Side-chain changes in a minibinder against ribosomal protein uS17

The target is bacterial uS17, an RNA-binding protein of the small ribosomal subunit. The site is mostly a surface of beta strands, where the small nonpolar side chains of Val14, Ala30, Val63 and Val84 lie among charged ones, including Arg16, Glu31, Arg32, Glu65, Arg82 and Arg85.

Target sequence: MSETTQRNRRKAVVGRVTSDKMAKTIVVEAERMVEHPHFRKYIKRSTTYKAHDENEEARVGDVVELMECRPLSKTKYFRLLRIVRRGKAHAAEQGGES

Starting binder sequence: SGEEERDRRELRRLMRRYATPEFLRNMRRDDPVIYNYLMELIRSGGLTAMLFQILIQIYMEDQQ

The two are predicted to dock like this:
């Protein structure tokens, strides 16, 4: 049996691109609101990831899916899997329609 | 595993609270791309409680 026929839906991470300044590297922020057990209010939690973007497709504002990979550097353990949704600034630049 | 079981239970709780039929209809209308992605995760079994919260946050912030 091939080891590639059974896929673990493991380390999929989704977030919004906050930086695309580095070559083939994007910074992605995943925000969520979680209920604090001792307070009666929700607290914003945020995690920041660095991901490899081989083709430099992603831009700030895009919503992207990342997949965990072997470490590419001390801080880069993810790669861009796909762009889930284009950001408004990027879409406006490409669309050009009125 | 026990971790997966706890996540599945938490995900069900979150979906019962937030993923009402009306909310899902509105999401499908307002952001079909995010909606379709969420549905894909549900069908594939890849949706976690964390991913659900992130996607809901993205949708809600975009609707403000």
């Amino acid at each position: 049996m091939s080891e590639t026929t059974q896929r673990n839906r493991r380390k999929a991470v989704v977030g919004r691109v906050t930086s695309d300044k580095m070559a083939k590297t994007i910074v992605v922020e995943a925000e969520r609101m979680v209920e604090h057990p001792h307070f009666r209010k929700y607290i914003k939690r945020s995690t920041t990831y660095k991901a490899h973007d081989e083709n430099e497709e992603a831009r700030v504002g895009d919503v992207v899916e990342l997949m965990e990979c072997r470490p590419l550097s001390k801080t880069k353990y993810f790669r861009l899997l796909r762009i889930v949704r284009r950001g408004k600034a990027h879409a406006a630049e490409q669309g050009g329609e009125s | 595993s026990g971790e997966e079981e706890r996540d599945r239970r938490e995900l069900r709780r979150l979906m019962r609270r937030y993923a009402t039929p009306e909310f899902l209809r509105n999401m499908r209308r307002d952001d079909p791309v995010i909606y379709n992605y969420l549905m894909e995760l549900i069908r594939s079994g890849g949706l976690t409680a964390m991913l659900f919260q992130i996607l809901i946050q993205i949708y809600m912030e975009d609707q403000q």

The binder is a helical miniprotein of 64 residues that meets the target mainly through helix 3, the loop before it, and helix 4. All structures and effects here come from computer modelling, and none has been measured. Each step makes one change to the current lead, the best design so far, which at first is the starting binder.

Step 1. I58W replaces an isoleucine in binder helix 4 that rests against the target's Val63. Relative to the current lead, predicted binding deteriorates sharply. The variant has no reliable docked arrangement, so there are no new contacts to interpret. Tryptophan is hydrophobic like isoleucine but much larger, and its rigid ring probably cannot fit where the helix meets the sheet. Ile58 stays.

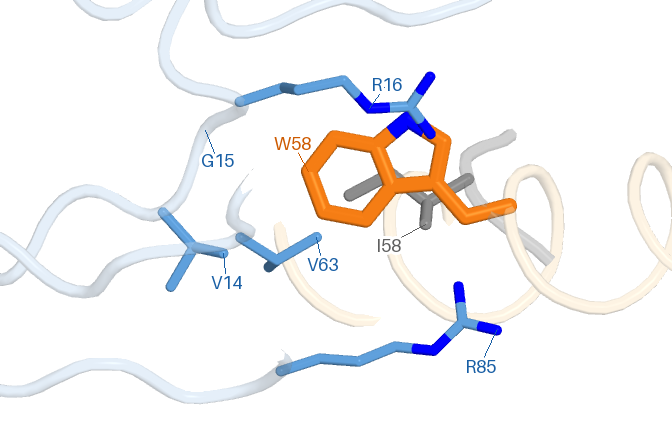
I58W near the target's Val14, Arg16, Val63 and Arg85, with the old side chain in gray, the new one in orange and target residues in blue. In every panel, a dashed line is a polar contact in that particular model; the description keeps to bonds found in a majority of the models.

Step 2. G46E puts a side chain on a binder loop glycine that only grazes the target's Arg9. The modelled interface is about as stable as before. The glutamate ends up near the target's Glu65, a like charge, and makes no salt bridge with Arg9. There may be enough room and solvent at this edge to soften the repulsion. The change is not kept.

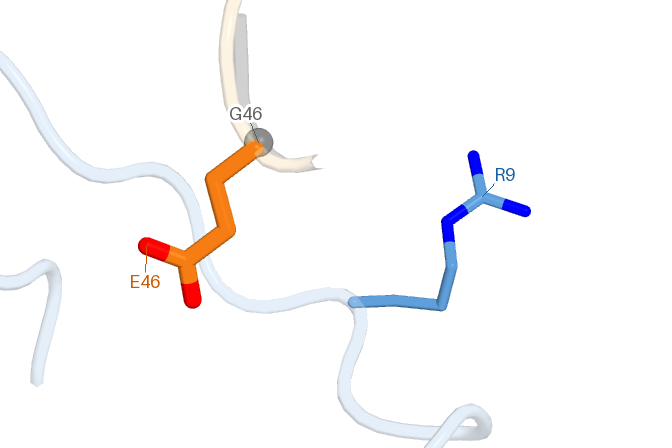
G46E shown with the target's Arg9.

Step 3. Y37N changes a tyrosine in binder helix 3 that lies against the target's Val14, Glu65, Arg82 and Val84 and hydrogen bonds to Glu65. Predicted binding goes down a long way, and the model cannot settle on a placement for the binder. Asparagine can form hydrogen bonds too, but it is likely too short and too polar to replace a ring that covers both valines and the stems of charged side chains. Tyr37 stays.

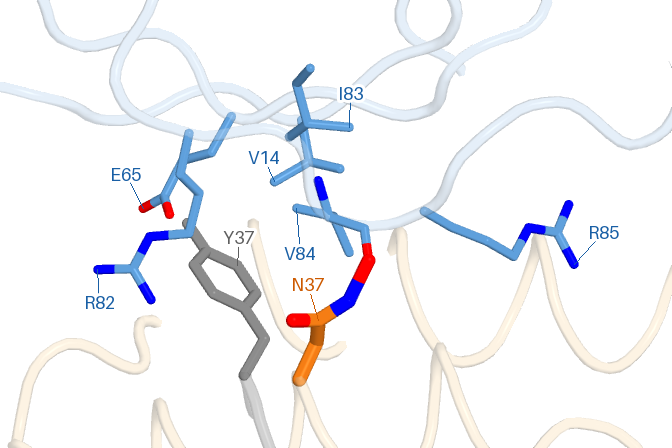
Y37N with the target's Val14, Glu65, Arg82 and Val84 among the surrounding residues.

Step 4. Q57Y swaps a glutamine in binder helix 4 that sits against the target's Glu31 and Arg32. In the prediction, the variant performs like the current lead. The tyrosine keeps both contacts and reaches the target's Met33, while the binder's Gln53 loses its hydrogen bond to the Met33 backbone. The gain and the loss may roughly cancel. There is evidently room for a ring here, but the lead keeps its glutamine.

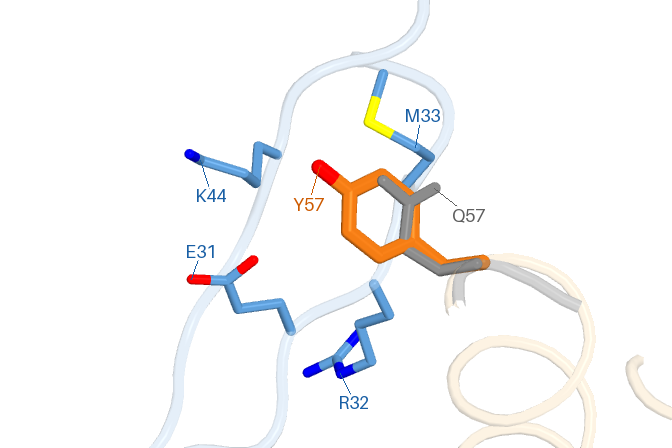
Q57Y beside the target's Glu31, Arg32, Met33 and Lys44.

Step 5. D31N alters a binder loop aspartate that lies against the target's Arg85 and forms a salt bridge with it. Versus the current lead, the variant is predicted to be a far weaker binder, and no trustworthy complex emerges. Asparagine has nearly the same size and shape as aspartate, so the lost negative charge is the likeliest explanation. Asp31 is retained.

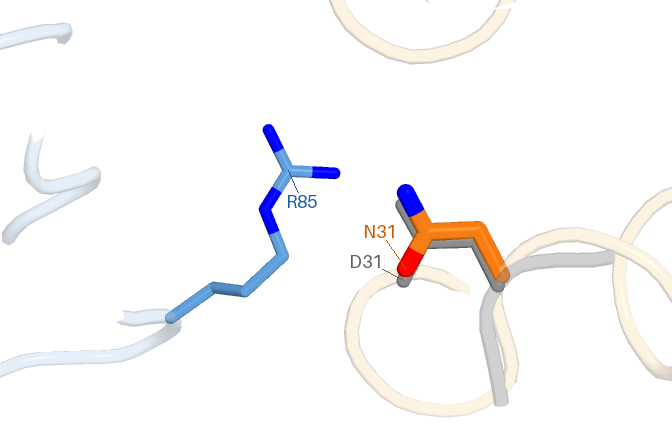
D31N next to the target's Arg85, with the variant overlaid on the earlier design's pose.

Step 6. S44A removes the hydroxyl from a serine in binder helix 3 that just brushes the target's Arg9. The modelled grip is no tighter or looser than before. The alanine makes no consistent contact with the target. Together with step 2, this suggests that the rim near Arg9 contributes little as the binder now sits. The lead is unchanged.

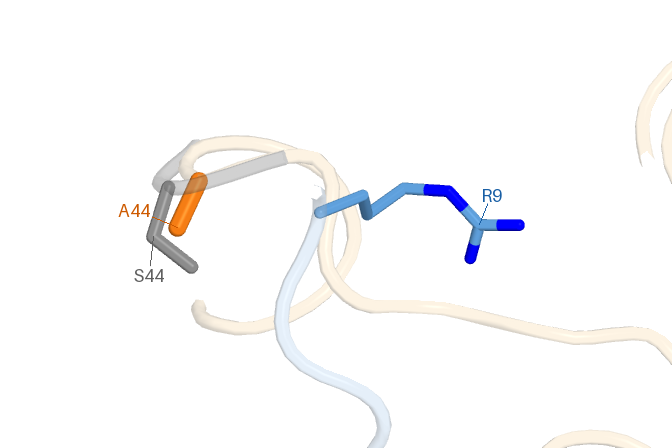
S44A shown with the target's Arg9.

Step 7. I58D returns to the binder isoleucine that touches the target's Val63, this time with a small acid. Predicted binding deteriorates severely, leaving no dependable pose. Although the target's Arg16 and Arg85 are nearby, the residue in direct contact is a valine, and burying a carboxylate against it would be costly. With tryptophan also rejected, position 58 seems to need both nonpolar character and moderate size. Ile58 stays.

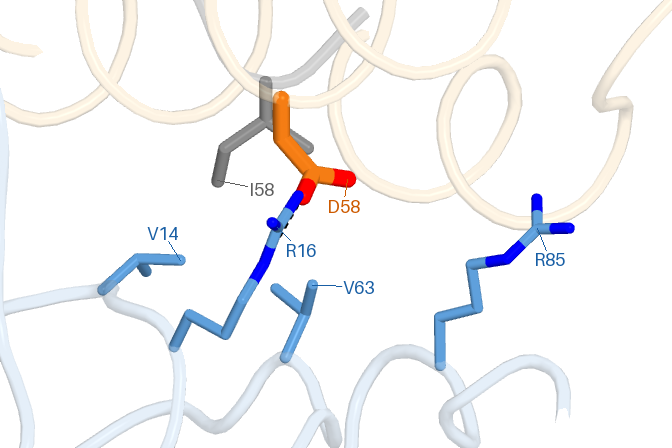
I58D among the target's Val14, Arg16, Val63 and Arg85.

Step 8. Q57L puts leucine in place of the binder glutamine lying along the target's Glu31 and Arg32. The computed interface is more stable, and this variant becomes the current lead. Leucine keeps both contacts and adds the target's Lys44. The binder's Gln53 and Met60 now also lean on the target's Met33, although binder Ile54 loses touch with Ala30.

Charged residues have hydrocarbon stems, and leucine can cover those while leaving their tips in water. It also favors a helix. Since the tyrosine of step 4 brought no gain, a compact aliphatic shape probably matters more than added surface alone.

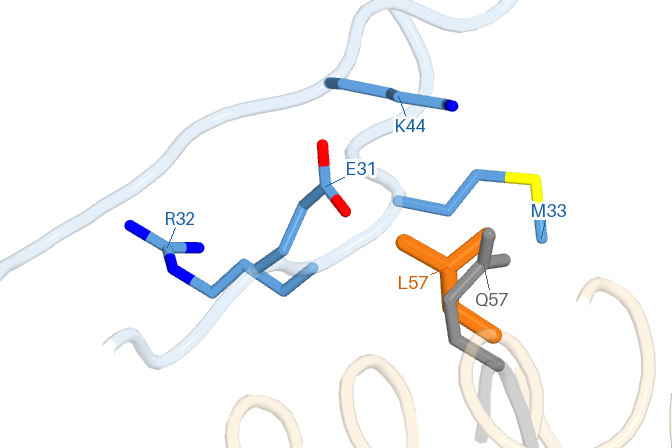
Q57L beside the target's Glu31, Arg32, Met33 and Lys44.

Step 9. V33D changes a valine in binder helix 3 that touches the target's Arg85. Predicted binding stays put. The aspartate still lies against Arg85 but forms no salt bridge. Elsewhere, binder Ile34 gains contact with the target's Val63, and binder Met60 leaves Met33. Arg85 already pairs with the binder's Asp31 and Asp62, so another acid may have little to add. The change is not carried forward.

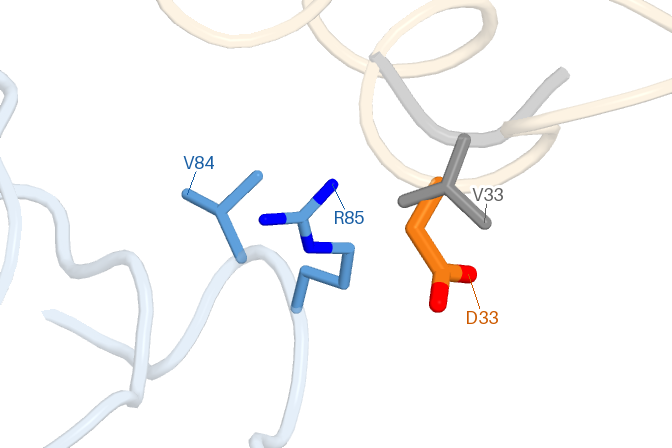
V33D near the target's Val84 and Arg85.

Step 10. I54T puts a smaller, polar residue in binder helix 4, where isoleucine now contacts the target's Val14 and Arg32. The variant is computed to perform on a par with the current lead. Threonine keeps Val14, trades Arg32 for Ala30 and hydrogen bonds to the backbone of the target's Glu31, while binder Met60 again loses Met33. The new bond plausibly makes up for the smaller nonpolar surface, since a hydroxyl at an interface costs less when it finds a partner. The lead keeps Ile54.

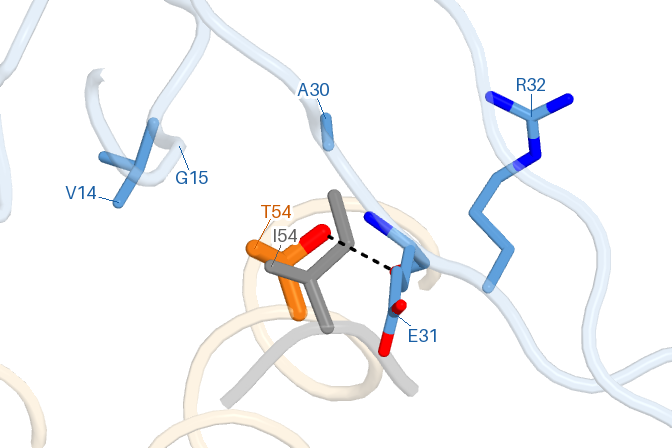
I54T with the target's Val14, Ala30, Glu31 and Arg32.

Step 11. I56M replaces an isoleucine in binder helix 4 that rests on the target's Met33 in the current lead. The variant is predicted to be an equally good binder. The new methionine makes only glancing contact with Met33, and the binder's Met60 loses its contact there. That both can loosen without a penalty suggests Met33 is a minor part of the site. Ile56 remains.

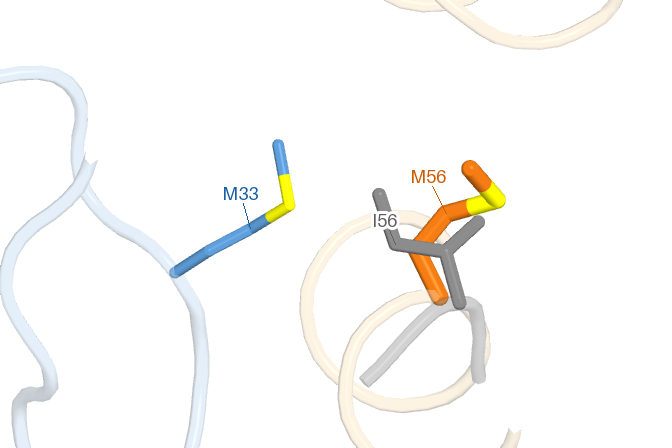
I56M shown with the target's Met33.

Step 12. M50Q changes a methionine in binder helix 4 that lies along the target's Arg32. The predicted grip is looser than before. Glutamine only skims the target's Arg32 and Tyr49, and three other contacts go: binder Tyr37 with Glu65, Leu51 with Val13, and Ile54 with Arg32. The two side chains are similar in length, so the likely cause is that a polar amide sits less well on the arginine's stem, letting the neighboring packing slip. Met50 stays.

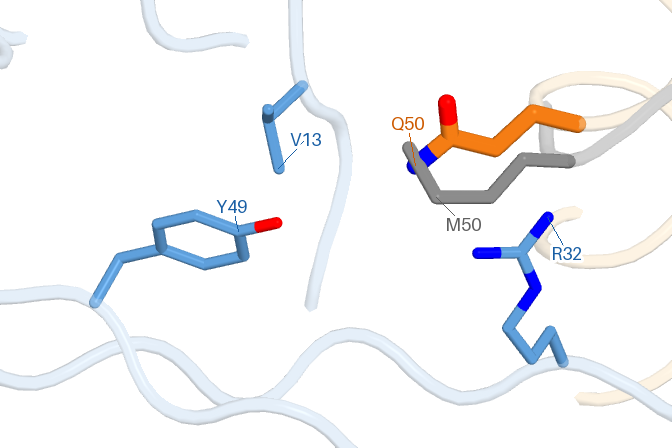
M50Q near the target's Val13, Arg32 and Tyr49.

Step 13. L57K puts a positive charge on the binder position where leucine touches the target's Glu31, Arg32 and Lys44. Relative to the current lead, modelled binding deteriorates. Lysine contacts Glu31, Arg32 and Met33 but makes no salt bridge with Glu31. The binder's Glu61 also loses its salt bridge to Lys44, and Gln53 its packing against Met33. A positive charge is probably unwelcome near Arg32 and Lys44, and of the four residues seen here, compact, uncharged leucine fares best. Leu57 is kept.

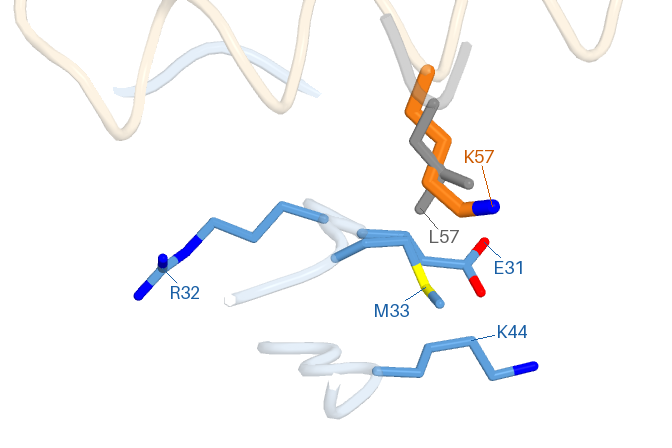
L57K beside the target's Glu31, Arg32, Met33 and Lys44.

Step 14. D31W substitutes a large aromatic for the binder aspartate paired with the target's Arg85. The interface is predicted to be far less stable, with no credible docking of the binder. Tryptophan can stack against arginine in other settings, but nothing suggests it does so here. The small asparagine and the bulky tryptophan both lack the charge, which points again to the salt bridge. Asp31 stays.

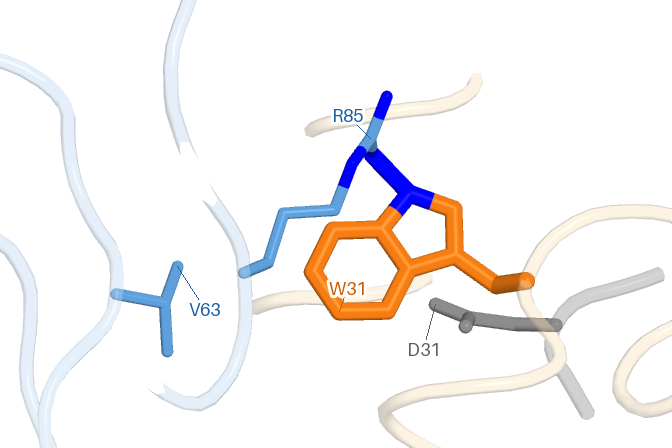
D31W near the target's Val63 and Arg85.

Step 15. Y37E puts an acid in place of the binder tyrosine that spans the target's Val14, Glu65, Arg82 and Val84 and hydrogen bonds to Glu65. Predicted binding falls steeply, and the binder's position becomes uncertain. Glutamate might in principle pair with Arg82, but it would also face Glu65. Since neutral asparagine fares badly too, loss of the broad ring is the simpler shared explanation. Tyr37 is retained.

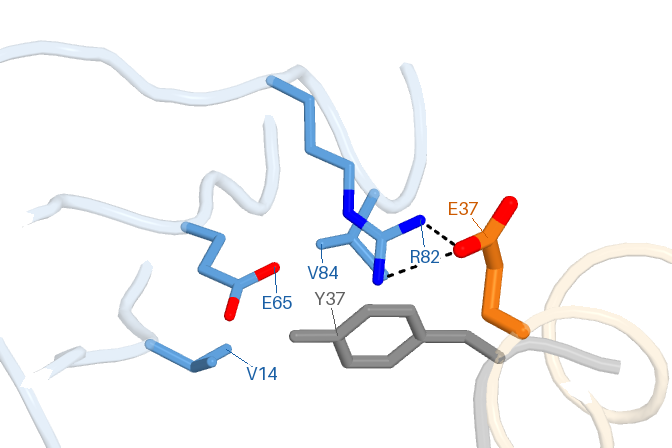
Y37E with the target's Val14, Glu65, Arg82 and Val84.

Step 16. L51M exchanges a leucine in binder helix 4 that touches the target's Val13 and Val14. The variant is predicted to outperform the current lead and takes its place. Methionine keeps only Val14, but binder Ile54 regains the target's Ala30, and binder Leu55 now reaches Val14. Meanwhile Tyr37 loses Val14, and Gln53 loses both its packing and its backbone hydrogen bond with Met33. The flexible, unbranched side chain may let helix 4 settle better over the nonpolar patch, though such mixed contact changes do not fully explain the gain.

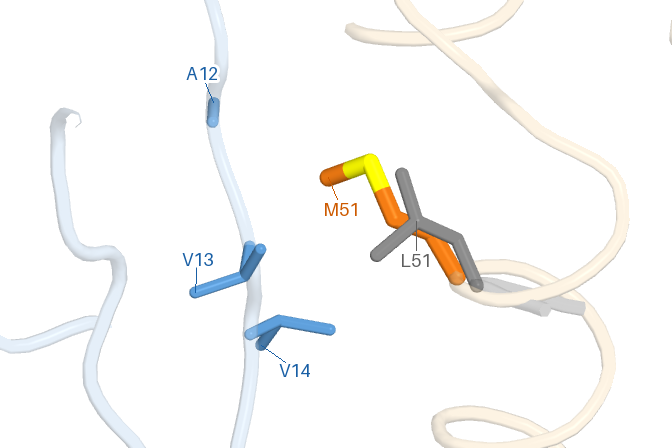
L51M near the target's Ala12, Val13 and Val14.

The best design overall carries L51M+Q57L. It is predicted to bind better than the starting binder, and its interface is modelled with confidence.

Final binder sequence: SGEEERDRRELRRLMRRYATPEFLRNMRRDDPVIYNYLMELIRSGGLTAMMFQILILIYMEDQQ

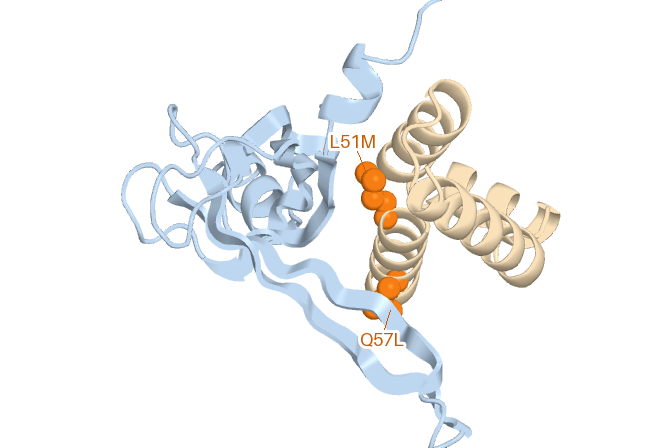
The whole final complex, with the target in pale blue, the binder in pale orange and the side chains that differ from the start as orange spheres.

So what does this target want from a binder? The predictions depend most on three binder positions. They favor an acid at 31 to pair with the target's Arg85, tyrosine's broad ring at 37 across Glu65, Arg82 and Val84, and a medium-sized aliphatic residue at 58 against Val63. Further salt bridges surround these in the final model, from binder Glu40 to Arg82, Glu61 to Lys44, and Asp62 to Arg16 and Arg85, though no step changes those binder residues.

Along helix 4, the predictions favor nonpolar side chains of the right shape: methionine at 50 on the stem of the target's Arg32, methionine at 51 on Val14, and leucine at 57 over Glu31 and Arg32. Position 54 accepts isoleucine or a threonine that can hydrogen bond to the target's backbone, and binder positions 33, 44, 46 and 56 tolerate the one substitution tried at each.

They argue against neutralizing position 31, replacing the ring at 37 with a smaller polar group, putting bulk or an acid at 58, making 50 polar, or placing a positive charge at 57. Despite the target's many charges, none of the added charges improves predicted binding, and both gains come from nonpolar side chains on helix 4.